An antibody Fv against a Thermus excisionase family protein

The target was an excisionase family DNA binding domain-containing protein from Thermus, with the sequence: MPGELLTTEEVAKRLKISVFFVRRKIREGALPAIKLGKEWRVREEDLDLFLARFSKSPLADTAKESQ

The starting binder was an antibody Fv: VH: QVQLVQSGAEVKKPGSSVKVSCKASGGTYNNYIFSWVRQAPGQGLEWMGWIINVFEKANYAQKFQGRVIITADESSNTAYMELNSLKSEDTAVYYCAKSFLVDYDKGQSTLHFVIDIWGQGTMVTVSS VL: DIVLTQTPLSLPVSLGDQASISCRSSQSLLNSNGNNLLHWYLQKPGQSPKLLIYKASNRASGVPDRFSGSGSGTDFTLKISRVEAEDLGVYFCSQTLREDSYTFGAGTKLELK

The two are predicted to dock like this:
């Protein structure tokens, strides 16, 4: 099920980065997006997965601790 | 295991610049949040700024704005900190550190990072 | 900037003592999710700091359970139930509530009497 759909401007505002960077990550395929008309949209769950890439820590990540 | 290895100690004259490197290795991703923290002899810790390597944007502590440049090279997992117009008060150990995201506060649109892994430190001595 | 005030600045102990270190913040460190963005580090002489506790009470992996963190909002405490020689050094609290302004306390030196 799709979650909330965000514009590239909304993503940029949430991350406090330029919209140019958001569009670049969409072009690179690193941030999944769908096109509605002329505009890109990003599912909130895909933004959450993108951010989860920064949550890894050998001192706090349960998966790394168990190994 | 993630490890951070910094470039070697430097002795500098006032008015010059220093650029310290920090290479991350041992991780399974190329997504790093690098922070720079300094510690003058016998003093506490002072945060200078951070960079998310894949965003190519750094945030700086207000004290260092205009004097510090933090950059990253995503392909080599290396971060750099350049401090310009050095003064004797800049004599310190400069630490590179890795952070991780501990919370995303959607209500405030805020990412909260915590430093988990520290480099060995780079002594920079500024003397005339 | 958010000011963190540590007390005491020096804490002389005997091995086996319980130790308690306070960190007080000039502003609440609770975010909208109810997380306290207050963390503790130990720096042993001649070494880099090491993470002990994050988000007030979570021990980092490999940190002995004699270390515990507590508190919320503006008042936080690190306790060591039985001090060992390897625990000597300087303890720093740190906050990461704002993306552009991380701060540290001045440190508490845990040292032998």
């Amino acid at each position: 099920m799709p979650g909330e759909l965000l514009t590239t401007e909304e993503v940029a505002k949430r991350l406090k980065i330029s919209v140019f960077f958001v569009r670049r990550k969409i072009r690179e395929g690193a941030l999944p997006a769908i096109k509605l008309g002329k505009e890109w949209r990003v599912r909130e769950e895909d933004l959450d997965l993108f951010l989860a890439r920064f949550s890894k820590s050998p001192l706090a990540d349960t998966a790394k601790e168990s190994q | 295991q993630v490890q951070l290895v910094q470039s070697g100690a430097e002795v500098k004259k006032p008015g010059s610049s220093v650029k310290v490197s920090c290479k991350a290795s041992g991780g399974t991703y190329n997504n790093y949040i690098f922070s720079w923290v300094r510690q003058a002899p016998g003093q506490g810790l002072e945060w200078m700024g951070w960079i998310i390597n894949v965003f190519e944007k750094a945030n700086y502590a207000q004290k260092f704005q205009g004097r510090v440049i933090i950059t990253a090279d995503e392909s080599s997992n290396t971060a750099y900190m350049e401090l310009n117009s050095l003064k004797s008060e800049d004599t310190a150990v400069y630490y590179c550190a890795k952070s991780f995201l501990v919370d995303y506060d959607k209500g405030q649109s805020t990412l909260h990072f915590v430093i988990d892994i520290w480099g060995q430190g780079t002594m920079v001595t500024v003397s005339s | 900037d958010i000011v963190l005030t540590q007390t005491p600045l020096s804490l002389p102990v005997s091995l086996g003592d319980q130790a308690s270190i306070s960190c007080r913040s000039s502003q609440s460190l609770l975010n909208s999710n109810g997380n306290n963005l207050l963390h503790w580090y130990l720096q042993k002489p001649g070494q880099s700091p090491k993470l002990l506790i994050y988000k007030a009470s979570n021990r980092a992996s490999g940190v002995p359970d004699r270390f515990s963190g507590s508190g919320s909002g503006t008042d936080f405490t690190l306790k060591i139930s039985r001090v060992e020689a390897e625990d000597l050094g300087v303890y720093f609290c740190s906050q990461t509530l704002r993306e552009d302004s991380y701060t540290f306390g001045a440190g508490t030196k845990l040292e032998l009497k």

The site combined a nonpolar helical surface, formed by target Leu15, Phe50, Leu51 and Phe54, with charged residues such as Arg14, Glu44 and Asp48. Target loops contributed Lys16, Ile17, Ser55 and Lys56. The starting Fv engaged this site mainly through its heavy-chain loops, especially CDR-H2 and CDR-H3.

All structures and outcomes described here were predicted by computation, and none came from an assay. Residues are numbered sequentially along each chain, not by an antibody scheme. Each candidate was built from and compared with the baseline, the best design up to that point.

The first candidate combined heavy-chain K106R with light-chain E99S, and the modelled interface deteriorated. Heavy-chain Lys106 had formed salt bridges with target Glu44 and Asp48, and light-chain Glu99 with target Lys16. The candidate could not be placed reliably on the target, so disruption of these charge pairs was only a possible explanation.

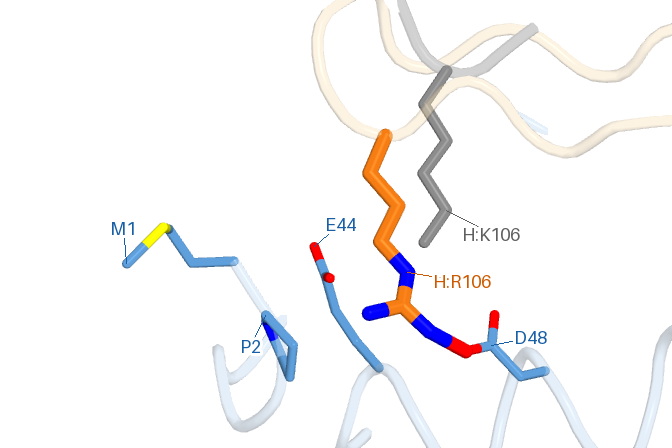
Heavy-chain K106R near target Glu44 and Asp48, with the old side chain gray, the new one orange and target residues blue. These views use one predicted model apiece and draw its polar contacts as dashes; a bond that most other predictions lack is treated as absent in the text.

Heavy-chain S109A with light-chain S61Y left the modelled interface about the same. In CDR-H3, Ala109 lost the packing against target Arg14 but kept its backbone hydrogen bond to target Lys16. In CDR-L2, Tyr61 retained both the packing and the backbone bond with target Leu59. Reliance on main-chain atoms may explain the tolerance. Neither replacement was kept.

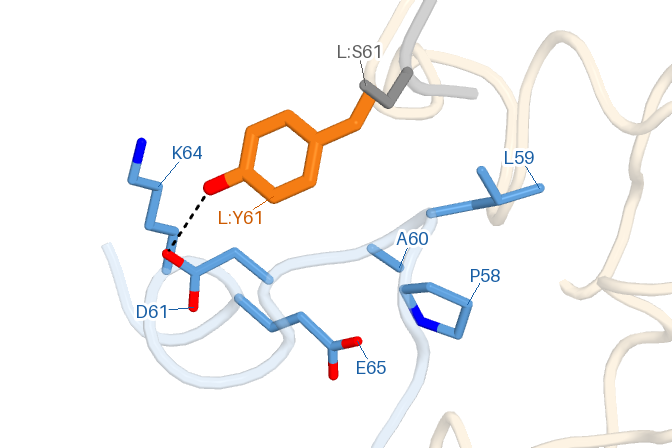
Light-chain S61Y beside target Pro58, Leu59 and Ala60.

With heavy-chain I52M and Y104W, the modelled interface improved. Met52 in CDR-H2 lay against target Phe54, as isoleucine had. In CDR-H3, Tyr104 had packed against target Leu51, whereas Trp104 also reached target Arg14 and Leu47. The broader indole ring plausibly covered more nonpolar surface, although neither replacement was tested alone. Both entered the baseline.

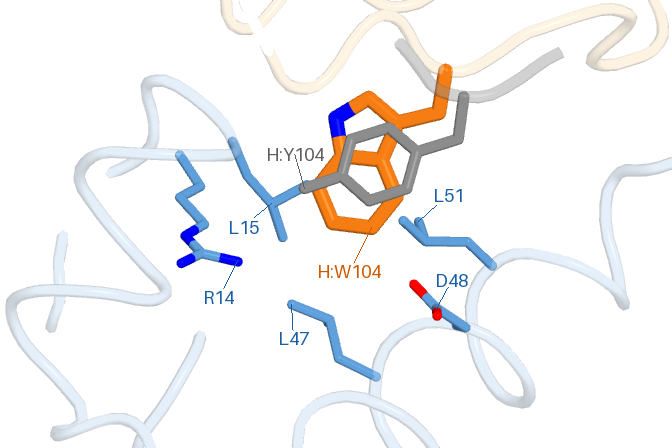
Heavy-chain Y104W among target Arg14, Leu47 and Leu51.

Heavy-chain Y32E and L101F together made the modelled interface deteriorate. Tyr32 in CDR-H1 had grazed target Phe54, and glutamate held no lasting contact. In CDR-H3, Phe101 preserved leucine's packing against target Leu51 and Phe54 and its backbone bond to the latter, while adding target Ala52. Heavy-chain Asp116 also gained a salt bridge to target Lys56. These additions may have been outweighed by a charge near nonpolar surface or by the bulkier ring.

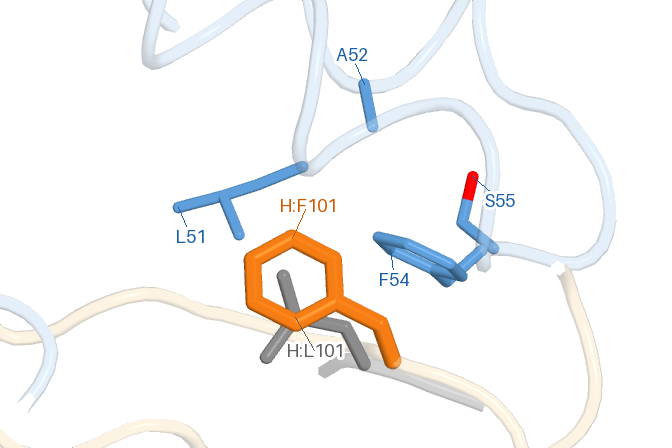
Heavy-chain L101F with target Leu51, Ala52 and Phe54.

The single replacement heavy-chain K106T caused the modelled interface to deteriorate sharply. The salt bridges to target Glu44 and Asp48 vanished, and threonine found no stable partner. A short, neutral side chain apparently could not stand in for a long, positive one at this acidic patch.

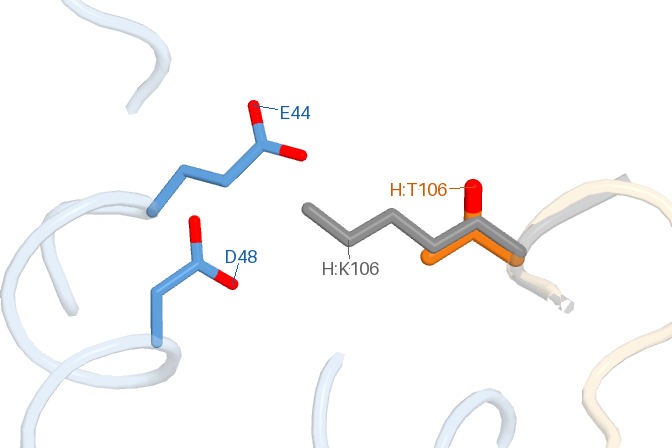
Heavy-chain K106T opposite target Glu44 and Asp48.

When heavy-chain S109T was paired with L111P, the modelled interface deteriorated severely. These CDR-H3 positions had supplied a backbone hydrogen bond to target Lys16 and a marginal contact with target Leu51, respectively. No dependable binding geometry emerged for the candidate. Proline restricts the backbone and may have distorted the loop, but its effect could not be separated from that of threonine.

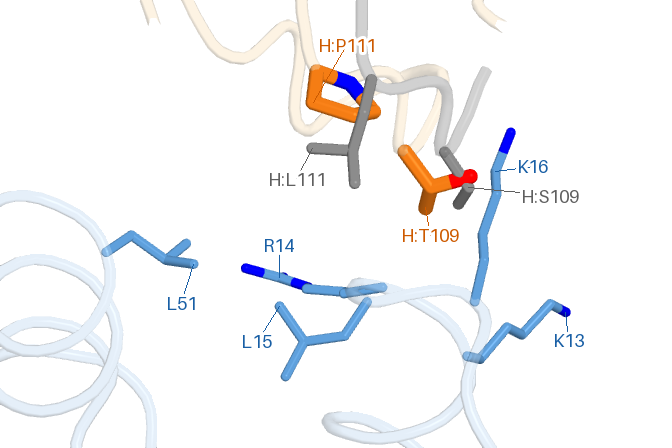
Heavy-chain S109T and L111P near target Arg14, Lys16 and Leu51.

The next candidate carried heavy-chain N31S and F55Y, and its modelled interface deteriorated. In the baseline, Asn31 of CDR-H1 rested against target Arg53 and Phe54, and Phe55 of CDR-H2 against target Leu15, Ile17, Lys25 and Phe50. The Fv now sat differently. Its Ser31 touched target Pro32 and hydrogen-bonded to target Arg43 and Asp46, while its Tyr55 met target Arg53 and bonded to the backbone of target Ala30. The new polar contacts seemed a poor exchange for the original nonpolar fit.

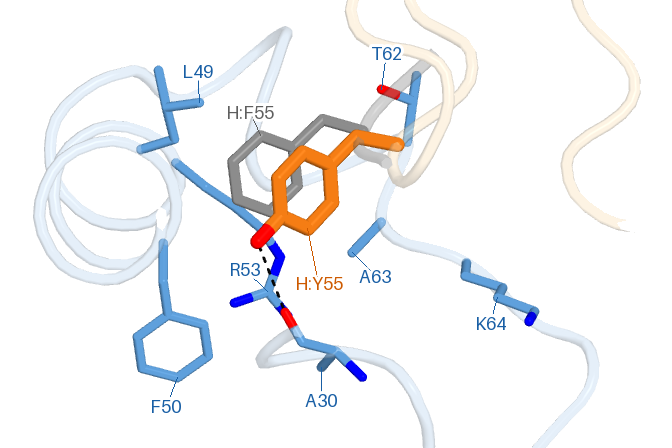
Heavy-chain F55Y near target Ala30, Phe50 and Arg53, with the baseline binder overlaid on the candidate's pose.

Heavy-chain T28I with light-chain E99N produced a large deterioration in the modelled interface. Ile28 in CDR-H1 lost a faint contact with target Asp61, while Asn99 in CDR-L3 only brushed target Lys16, as glutamate did in this baseline. Elsewhere, heavy-chain Asn31, Glu74 and Ser109 lost their respective interactions with target Phe54, Lys25 and Lys16, though new contacts formed with target Arg14, Glu44 and Arg53. The harm may have been indirect, since the local changes explained little.

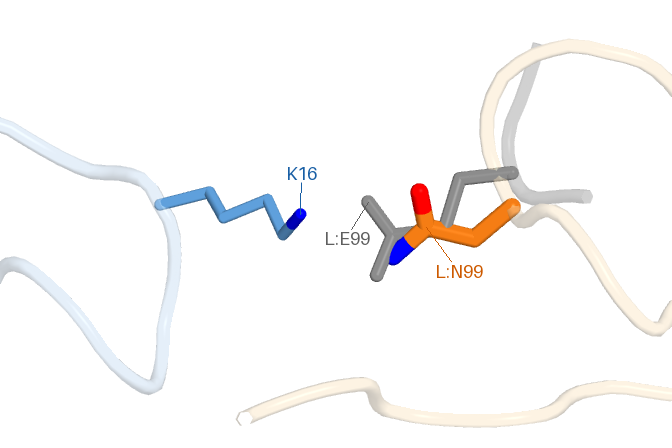
Light-chain E99N beside target Lys16.

Under heavy-chain F100D and S109F, the modelled interface deteriorated greatly. Phe100 in CDR-H3 had lain against target Ser55, and heavy-chain Ser109 had bonded to target Lys16. The candidate's placement was too uncertain to assign new contacts. Either burying a carboxylate or crowding a ring into a serine's space could have been responsible.

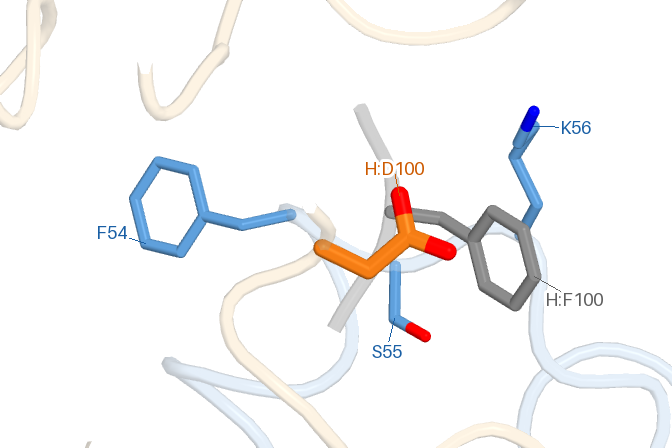
Heavy-chain F100D with target Phe54, Ser55 and Lys56.

Heavy-chain F100L was tried alone, and the modelled interface deteriorated. Leucine leaned on target Lys56 instead of Ser55. Nonpolar character alone seemed insufficient to reproduce the fit of the flat ring against this target loop.

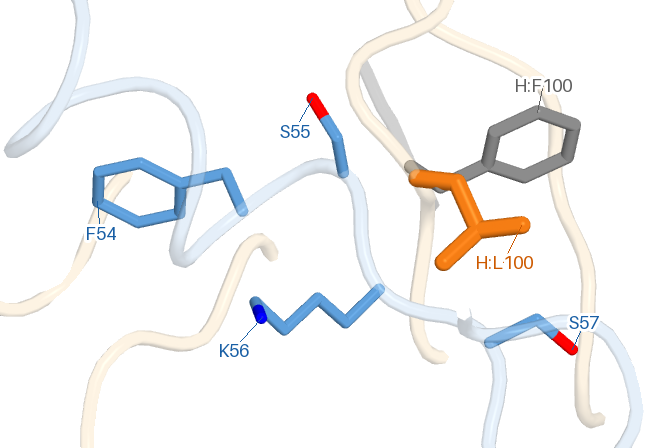
Heavy-chain F100L alongside target Phe54 through Ser57.

Combining heavy-chain F55L and F100V left the modelled interface essentially unchanged. Leu55 kept only target Phe50 of the ring's former partners, and Val100 contacted target Lys56 instead of Ser55. Heavy-chain Val54 lost target Phe54, but heavy-chain Ser109 gained packing with target Arg14, and Asp116 of the same loop formed a salt bridge with target Lys56. These gains may have offset the losses, so neither ring appeared indispensable. The baseline was retained.

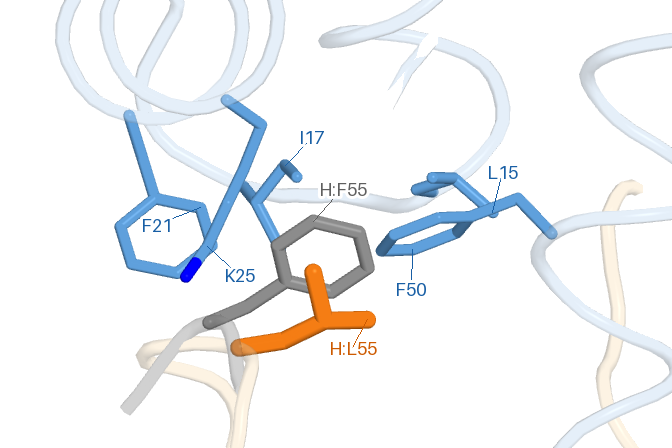
Heavy-chain F55L among target Leu15, Ile17 and Phe50.

Heavy-chain N53K and L101A brought a steep deterioration of the modelled interface. Asn53 in CDR-H2 had scarcely met target Phe54, whereas heavy-chain Leu101 had packed against both it and target Leu51. No well-defined complex was predicted. Alanine probably left that nonpolar surface poorly covered, though the added lysine could also have contributed.

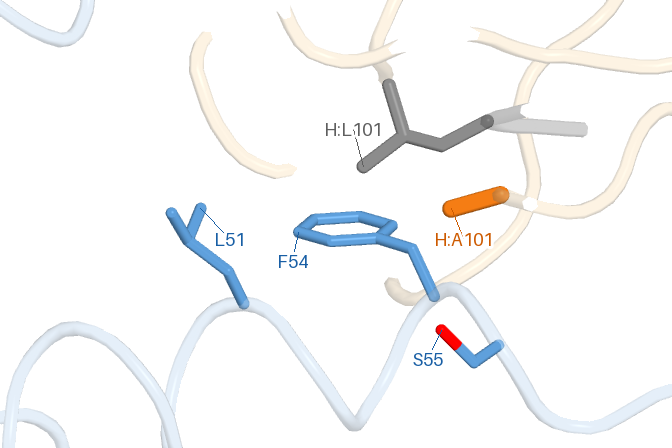
Heavy-chain L101A with target Leu51, Phe54 and Ser55.

In the candidate bearing heavy-chain K106R and Q108E, the modelled interface deteriorated. Arg106 maintained the salt bridges to target Glu44 and Asp48 but brought its positive charge close to target Arg14. Heavy-chain Glu108, like the glutamine before it, only skimmed target Lys16. Repulsion between the arginines was a plausible cause, but the pairing left it unproven.

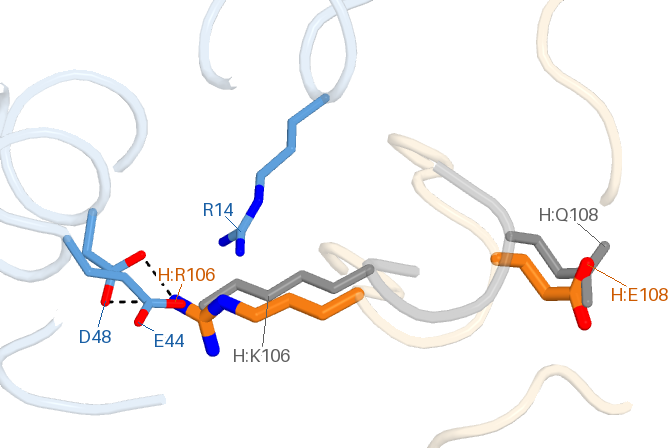
Heavy-chain K106R and Q108E with target Arg14, Glu44 and Asp48.

After heavy-chain L111V, the modelled interface deteriorated. The shorter valine gave up leucine's slight contact with target Leu51. Heavy-chain Phe100 also lost its packing with target Ser55, although heavy-chain Val54 gained a backbone hydrogen bond to target Lys25. Leucine may have mattered more for supporting CDR-H3 than for touching the target.

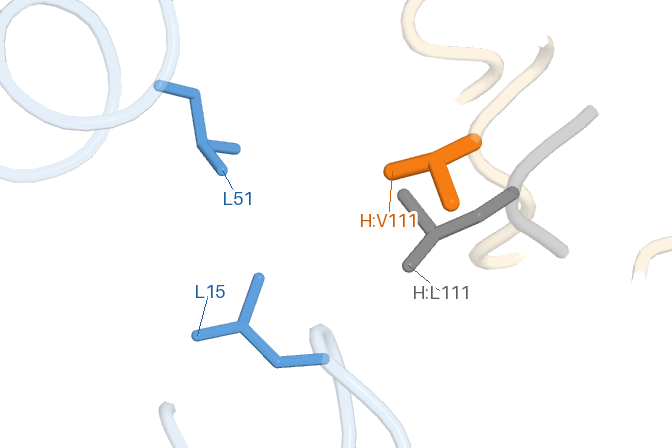
Heavy-chain L111V near target Leu15 and Leu51.

On its own, heavy-chain F55Y made the modelled interface deteriorate drastically. Phenylalanine had nestled among target Leu15, Ile17, Lys25 and Phe50, but with tyrosine the Fv found no convincing orientation. Because leucine had been tolerated in a paired replacement, the likely difficulty was the hydroxyl, which added length and polarity in largely nonpolar surroundings.

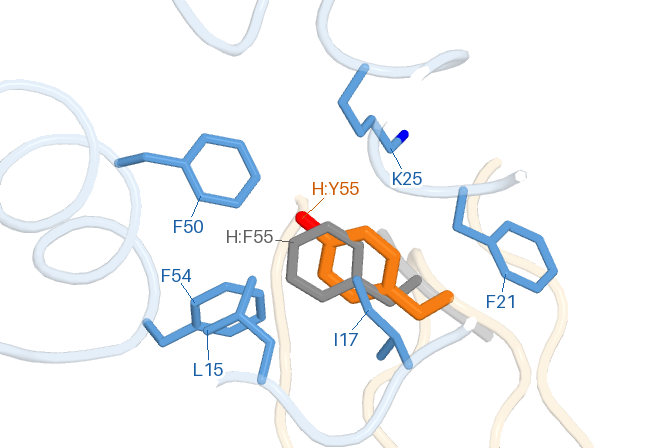
Heavy-chain F55Y among target Leu15, Ile17, Lys25 and Phe50.

Heavy-chain A58T improved the modelled interface and was carried forward. Neither alanine nor threonine at this CDR-H2 position made persistent contact with the target. The only new feature was an approach of like charges, heavy-chain Glu74 and target Glu28, so the contacts did not explain the gain.

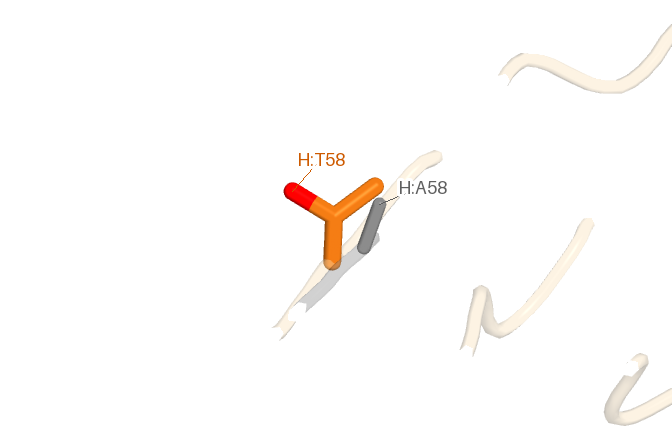
Heavy-chain A58T, with no target residue near enough to be drawn.

Heavy-chain K106T was repeated on the new baseline, and the modelled interface again deteriorated sharply. Threonine offered only a glancing contact with target Arg14 in place of the salt bridges to target Glu44 and Asp48. The agreement between two backgrounds strengthened the case for charge pairing here.

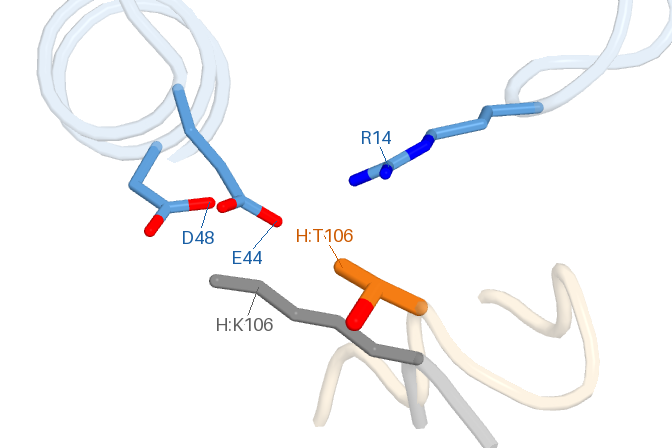
Heavy-chain K106T with target Arg14, Glu44 and Asp48.

With light-chain L37Y and A60D, the modelled interface improved. Position 37 in CDR-L1 had no sustained target contact before or after. In CDR-L2, Asp60 formed a salt bridge with target Lys56 where alanine had lacked a partner. Light-chain Tyr54 also packed against that lysine, and heavy-chain Thr28 and Tyr29 gained target Leu59 and Pro58, respectively. The new charge pair may have steadied this stretch of the target, although a contribution from light-chain Tyr37 could not be excluded. Both replacements were kept.

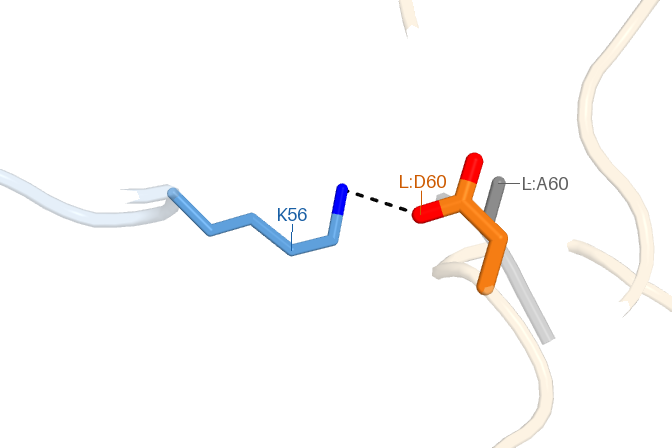
Light-chain A60D beside target Lys56.

That candidate was the best overall, with a modelled interface greatly improved over the start and predicted with confidence. It carried heavy-chain I52M, A58T and Y104W and light-chain L37Y and A60D, giving the sequence: VH: QVQLVQSGAEVKKPGSSVKVSCKASGGTYNNYIFSWVRQAPGQGLEWMGWIMNVFEKTNYAQKFQGRVIITADESSNTAYMELNSLKSEDTAVYYCAKSFLVDWDKGQSTLHFVIDIWGQGTMVTVSS VL: DIVLTQTPLSLPVSLGDQASISCRSSQSLLNSNGNNYLHWYLQKPGQSPKLLIYKASNRDSGVPDRFSGSGSGTDFTLKISRVEAEDLGVYFCSQTLREDSYTFGAGTKLELK

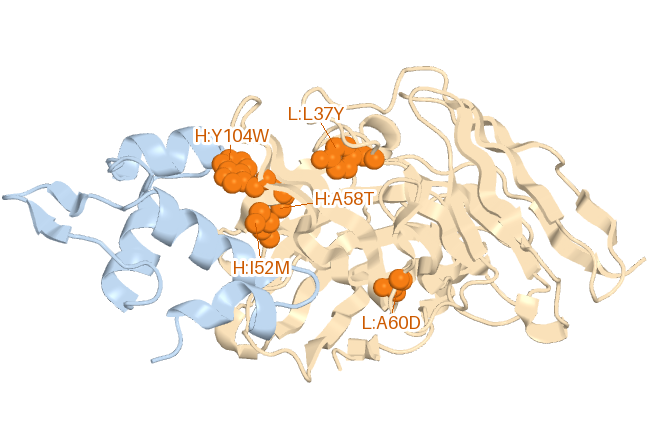
The whole final complex, with the target pale blue, the binder pale orange and side chains that differ from the start as orange spheres.

The predictions favored a nonpolar center flanked by matched charges. Heavy-chain Met52, Val54, Phe55, Leu101 and Trp104 covered the surface around target Leu15, Phe50, Leu51 and Phe54, with Met52 and Trp104 supported as a pair. Heavy-chain Leu101 and Ser109 added backbone hydrogen bonds. The clearest charge preference was for lysine at heavy-chain position 106, facing target Glu44 and Asp48. Target Lys56 was met by two carboxylates, heavy-chain Asp116 and light-chain Asp60, the latter favored together with light-chain Tyr37. Heavy-chain Thr58 was also preferred, for no evident reason.

Single heavy-chain replacements argued against a short neutral residue at 106, tyrosine at 55, leucine at 100 and valine at 111. Less certainly, because they came in pairs, the predictions disfavored arginine at 106, aspartate at 100, alanine or phenylalanine at 101 and proline at 111 in the same chain. Even conservative replacements could cost predicted binding, and added contacts did not guarantee a better modelled interface.